# Mutating a minibinder against a Geminicoccus response regulator

The target was a response regulator from Geminicoccus, possibly a single domain of the full protein. Its site centred on a helix bearing hydrophobic side chains among acidic ones, and extended onto nearby loops and a strand.

Target sequence: MRRVLLVEDETLVALLLEDMLDDLGFEVVEVASQLETALDLVERVAFDVAVLDVNLGGYIRSFPVADRLRLRGIPFIFATGHERSGLAIAYPGTPVVQKPFRRDELSEALQRALAKNRS

Starting binder, 74 residues: QSFLDVALEVLREKKKKSKSPPRYQQGIEEVEAAKADPSLRRLRESAAAELEKLGPESKLALIAAVFSEARRLQ

The predicted pose of the binder on its target:
Amino acid sequence: MRRVLLVEDETLVALLLEDMLDDLGFEVVEVASQLETALDLVERVAFDVAVLDVNLGGYIRSFPVADRLRLRGIPFIFATGHERSGLAIAYPGTPVVQKPFRRDELSEALQRALAKNRS
Amino acid sequence: QSFLDVALEVLREKKKKSKSPPRYQQGIEEVEAAKADPSLRRLRESAAAELEKLGPESKLALIAAVFSEARRLQ
Repeated sequence: MRRVLLVEDETLVALLLEDMLDDLGFEVVEVASQLETALDLVERVAFDVAVLDVNLGGYIRSFPVADRLRLRGIPFIFATGHERSGLAIAYPGTPVVQKPFRRDELSEALQRALAKNRS
Repeated sequence: QSFLDVALEVLREKKKKSKSPPRYQQGIEEVEAAKADPSLRRLRESAAAELEKLGPESKLALIAAVFSEARRLQ
């Protein structure tokens, strides 16, 4: 079973994503609602892929988490309400799922991220 | 009565089946706190009928969308 680190500050959105990921056969091992917590979990917890919302509230973005994951060769996707064009420039090849989240789009994005798992 | 009560019911049922009961309890507490939040009143009325028409998995999606929209409007 593939293990997921989920970074999302809205509790009900995180629960929605956890429900979808469980239905897809993933195990959400940690959920981080704040940037500092997410950065600590990336260093301490074993997982196979991360799901990141871009906005974590209060103008705080998850990009430092994405940058750390890239440096460590851990695959990730963005699951967010942001327009994907800016993300495609900053994070080329990183899958993006925009709100409203669909189960099939989430599955396809995760499969692409895991297929590109390169250290 | 209807939207927030149905939302609590959905979250409580999912908590029973969840591998992560404390996270669902956190969501339940947020919905309970929303009873005192007048900013959700208008969205509740518009969403209540739609929520009751949905199957269980779609209900959580609408609940999350309503709360996310309420936060955006603040």

All structures and binding outcomes here were predicted by computation, and none was checked by experiment.

In the starting model, binder helix 4 lay against target L12, V13 and L16, helix 2 met target T11, L15 and E18, and helix 1 reached target L12 and D19. Each mutant was made from, and compared with, the best design so far, called the parent.

## F67V

Versus the parent, F67V was predicted to bind far worse. Binder F67, in helix 4, had rested against target L12, and the mutant could not be placed reliably on the target. Valine is shorter and less suited to a helix, so it probably left that leucine poorly covered. F67 was kept.

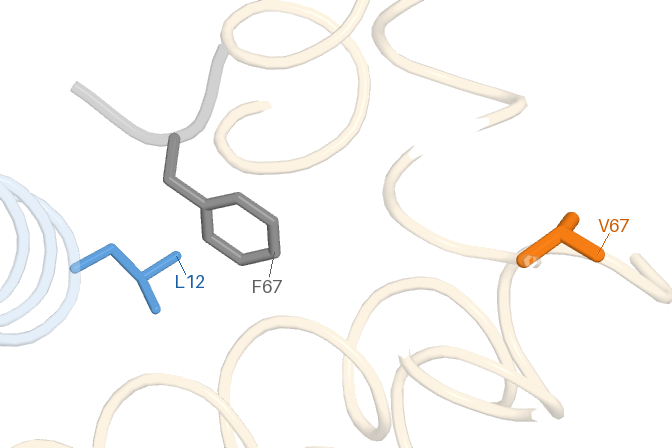
F67V laid onto the parent's pose beside target L12, with the old side chain gray, the new one orange and the target residue blue. Here and below, any dashes link polar atoms that lie close in one sampled model; only those that persist from model to model count as bonds in the text.

## Y24T

With Y24T, predicted binding stayed about where it was. Binder Y24, in helix 2, had packed against target L15, which threonine only grazed. Binder K14 and R23 both gained contact with that leucine, perhaps compensating for the missing ring. The mutation was not carried forward.

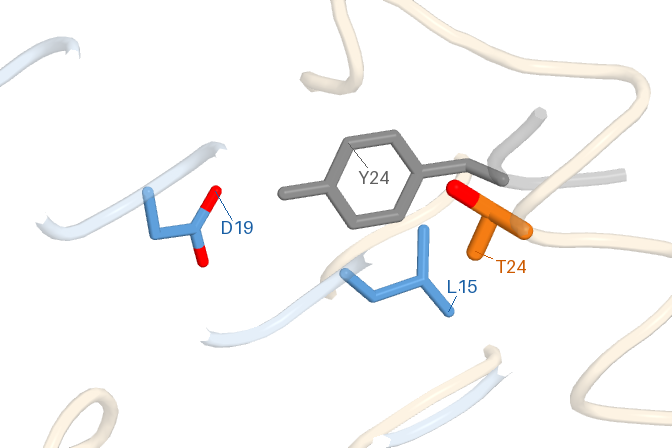
Y24T with target L15 and D19.

## S20K

S20K in the binder was expected to leave affinity essentially intact. The loop serine had made only glancing contact with target E18. Lysine hydrogen-bonded to the backbone of target V28, and binder R23 gained packing against target L15, but these additions brought no evident benefit. The parent was retained.

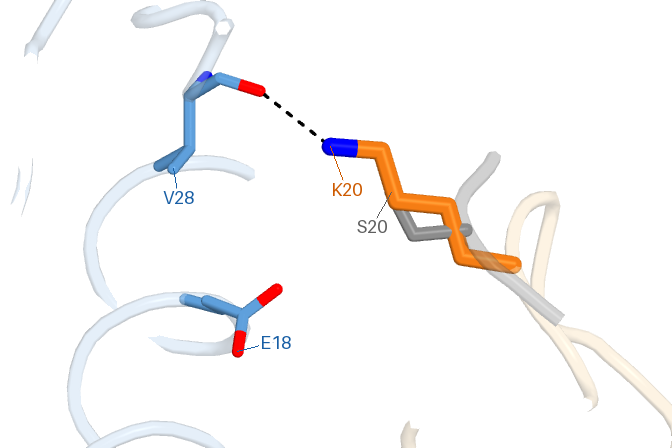
S20K with target E18 and V28.

## R23S

The R23S mutation greatly decreased the binder's predicted affinity. Binder R23, in helix 2, had lain against target E18 and V31 and formed a salt bridge with the glutamate. The mutant had no dependable bound arrangement, plausibly because serine offers neither the reach nor the positive charge. R23 stayed.

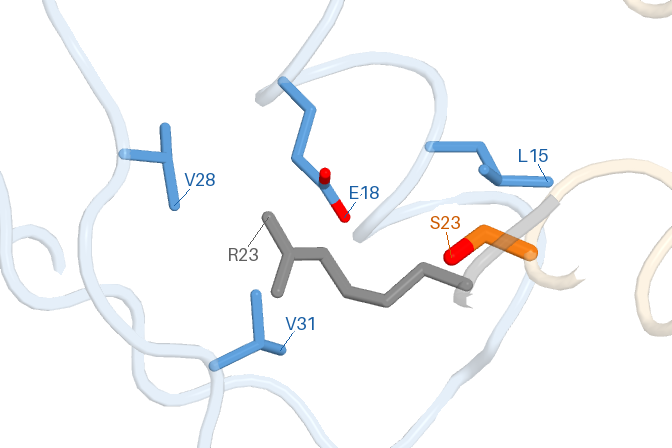
R23S with target L15, E18, V28 and V31.

## A64I

Relative to the parent, A64I probably bound worse, according to the prediction. Binder A64, in helix 4, had nestled among target L12, V13 and L16, whereas the mutant's placement was uncertain. A hydrophobic patch does not always welcome a larger hydrophobic residue, and this one may have lacked room for isoleucine. Alanine was kept.

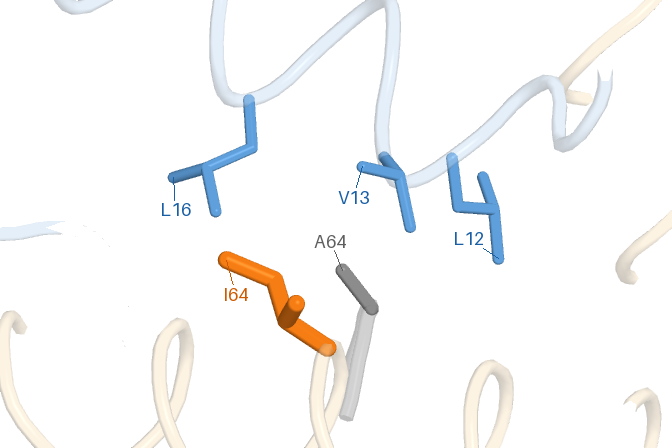
A64I laid onto the parent's pose, with target L12, V13 and L16.

## Y24W

Versus the parent, Y24W was predicted to bind far better. Tryptophan preserved the tyrosine's contact with target L15 and also reached target D19. Nearby, binder K14 gained packing against target D19, and binder S20 hydrogen-bonded to target E18. Binder R23 lost its packing against target E18 but kept the salt bridge and added a hydrogen bond to the backbone of target V28.

The larger ring system apparently spanned a full turn of the target helix and may have helped position its polar neighbours. This mutant became the parent.

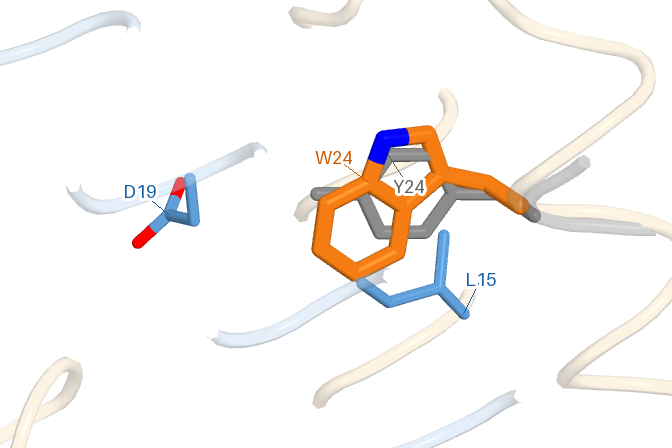
Y24W with target L15 and D19.

## R23E

With R23E, predicted binding became far worse. Arginine's salt bridge to target E18 gave way to two negative charges close together, and its contacts with target V28 and V31 disappeared. Binder S20 also lost its hydrogen bond to target E18. Together with R23S, this suggested a need for a long, positive side chain. The mutation was discarded.

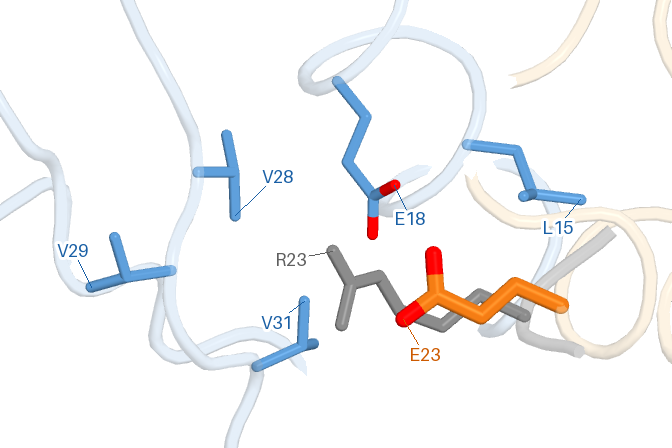
R23E with target L15, E18, V28, V29 and V31.

## L60P

L60P was expected to lower affinity sharply. Binder L60, in helix 4, had covered target L16 and D19, but proline retained only the leucine contact and the binder shifted. Binder R23, V31 and I63 now met target L15, L12 and L16, respectively. Meanwhile, binder A61 left target L16, and the hydrogen bonds from binder S20 and R23 were lost.

Proline lacks the backbone amide hydrogen that helices use for hydrogen bonding, so distortion of helix 4 was a likely cause. L60 was retained.

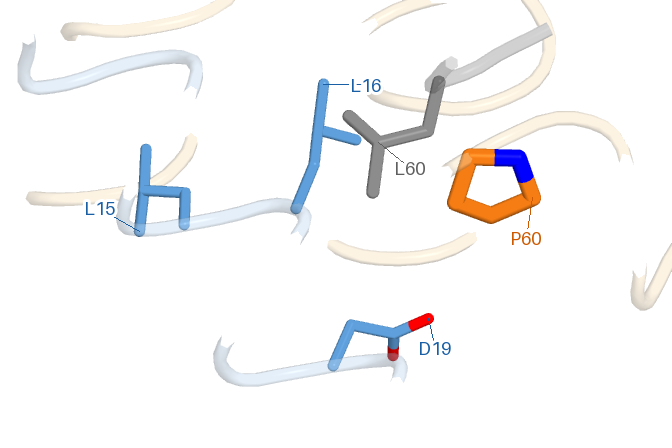
L60P with target L15, L16 and D19.

## K14R

The K14R mutation decreased the binder's computed affinity. Binder K14, in helix 1, had both packed against target D19 and formed a salt bridge with it. Arginine kept only the bridge. Binder R23 regained packing against target E18, but it and binder S20 lost their hydrogen bonds to the target. Charge alone seemed insufficient, perhaps because the broad guanidinium group fitted less well. Lysine stayed.

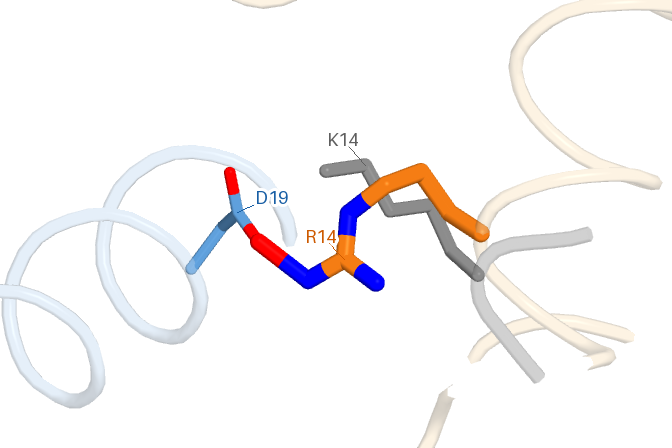
K14R with target D19.

## K14M

Relative to the parent, K14M probably bound worse in the model. Methionine preserved the packing against target D19 but could not form the salt bridge. This complemented K14R: each replacement supplied only part of what lysine did, suggesting that shape and charge both mattered. The parent was unchanged.

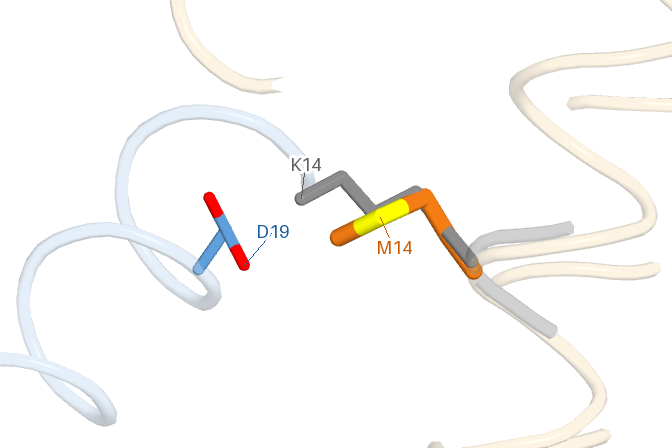
K14M with target D19.

## G27L

Versus the parent, G27L was predicted to bind far worse. Binder G27, in helix 2, had only brushed target T11, L12 and L15, yet with leucine no reliable complex emerged. The absence of a side chain probably let the helices approach closely, so sparse contacts need not have meant spare room. Glycine was kept.

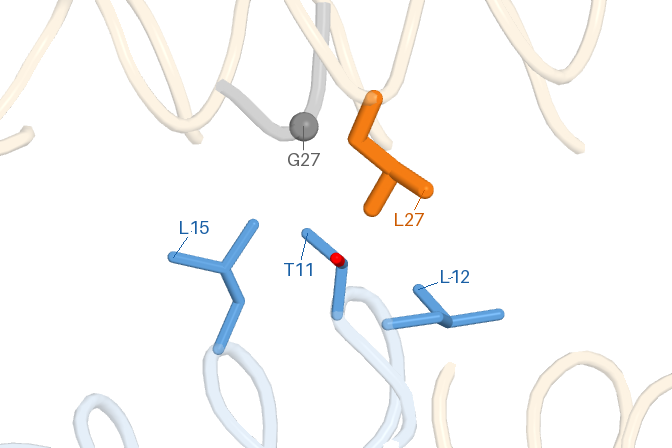
G27L with target T11, L12 and L15.

## S20P

In the case of S20P, modelled binding became far worse. Binder S20 had hydrogen-bonded to target E18, and the mutant's position on the target was unresolved. Proline removed the hydroxyl and, directly before binder P21 and P22, may have made the loop too rigid. The tolerance of lysine in the earlier parent was consistent with a backbone effect. Serine remained.

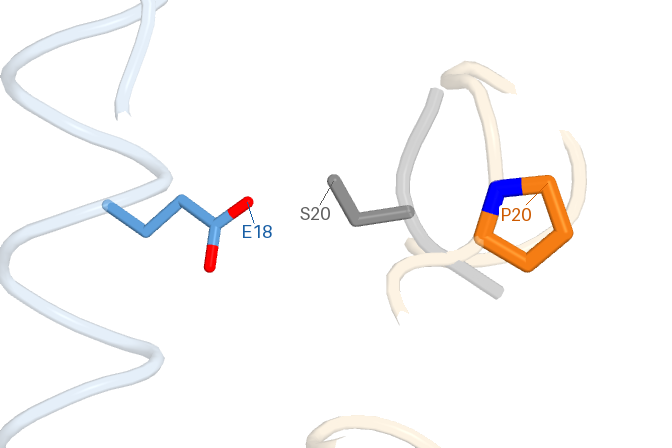
S20P laid onto the parent's pose, with target E18.

## W24L

W24L was expected to lower affinity greatly. Leucine still touched target L15 but no longer reached target D19. Binder K14 also lost its packing against that aspartate, and binder R23 its hydrogen bond to target V28. Like tyrosine and threonine, leucine seemed unable to cover the surface that tryptophan spanned. W24 was retained.

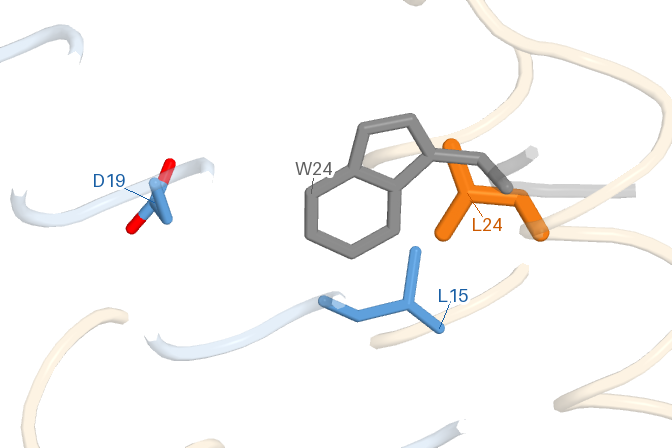
W24L with target L15 and D19.

## E30M

The E30M mutation decreased predicted affinity. Binder E30, in helix 2, had hydrogen-bonded to target T11, whereas methionine merely rested against it. Binder S20 and R23 lost their hydrogen bonds, and binder A64 lost contact with target L16, although binder R23 gained packing against target E18 and binder R71 a salt bridge to target E10. The threonine hydroxyl probably preferred a polar partner. Glutamate stayed.

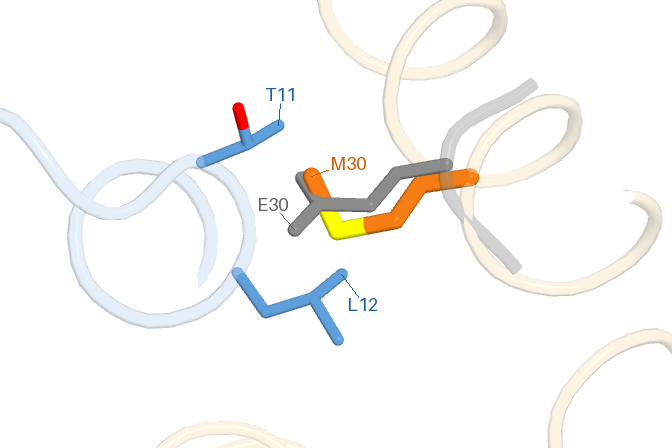
E30M with target T11 and L12.

## L51I

Relative to the parent, L51I probably bound better, as judged by the prediction. Neither leucine nor isoleucine at this position in binder helix 3 made persistent contact with the target, so the contacts did not explain the gain. The mutant became the parent, carrying L51I alongside Y24W.

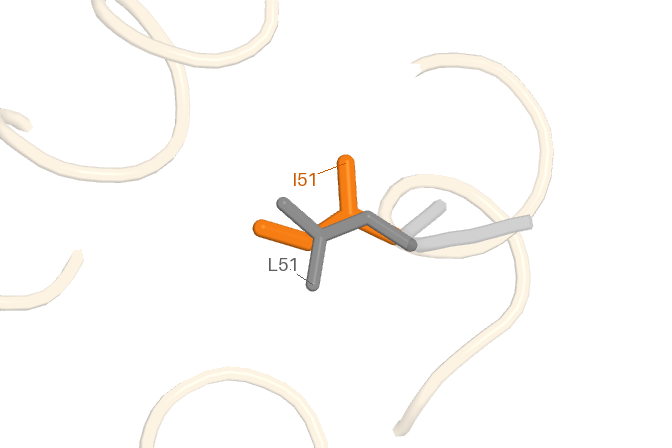
L51I, with no target residue near enough to be drawn.

## L40Q

Versus the parent, L40Q was predicted to bind about equally well. This position also lay in binder helix 3, and neither side chain engaged the target consistently, which may explain why a polar replacement was tolerated. The mutation was not adopted.

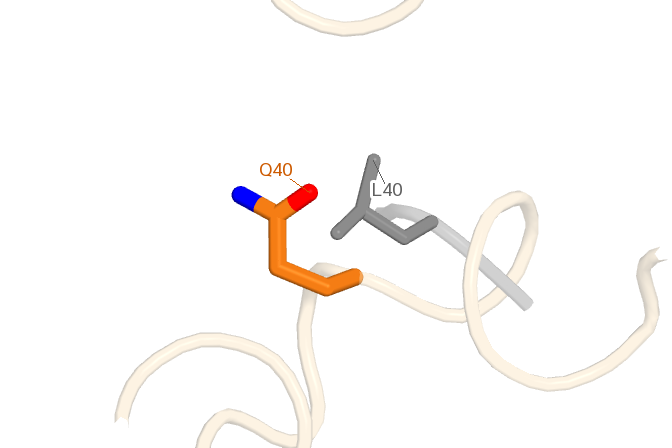
L40Q, with no target residue near enough to be drawn.

## The final design: Y24W/L51I

The best design was Y24W/L51I. It was predicted to bind far better than the starting binder, and its interface was modelled with confidence.

Final sequence: QSFLDVALEVLREKKKKSKSPPRWQQGIEEVEAAKADPSLRRLRESAAAEIEKLGPESKLALIAAVFSEARRLQ

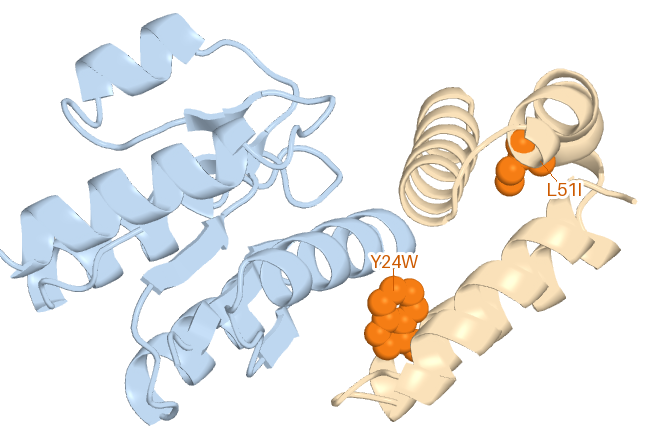
The final complex, with the target pale blue, the binder pale orange and the Y24W/L51I side chains as orange spheres.

The predictions favored a close hydrophobic fit along the target helix. Binder L11 and F67 covered target L12, binder L60 and A61 met target L16, and tryptophan at binder position 24 spanned target L15 and D19. Small residues were preferred at binder G27 and A64. Away from the interface, isoleucine was favored at binder position 51 for reasons that remained unclear.

Around this core, the predictions favored polar partners of suitable charge and shape: binder K14 for target D19, binder R23 for target E18 and the V28 backbone, and binder E30 for target T11. Binder S68 and R71 engaged the acidic loop at target D9 and E10, but were never varied.

The models disfavored added bulk at binder positions 27 and 64, smaller side chains in place of W24 or F67, proline at 20 or 60, methionine at 30, and loss of positive charge at 14 or 23. Even arginine was predicted to fall short of lysine at binder position 14.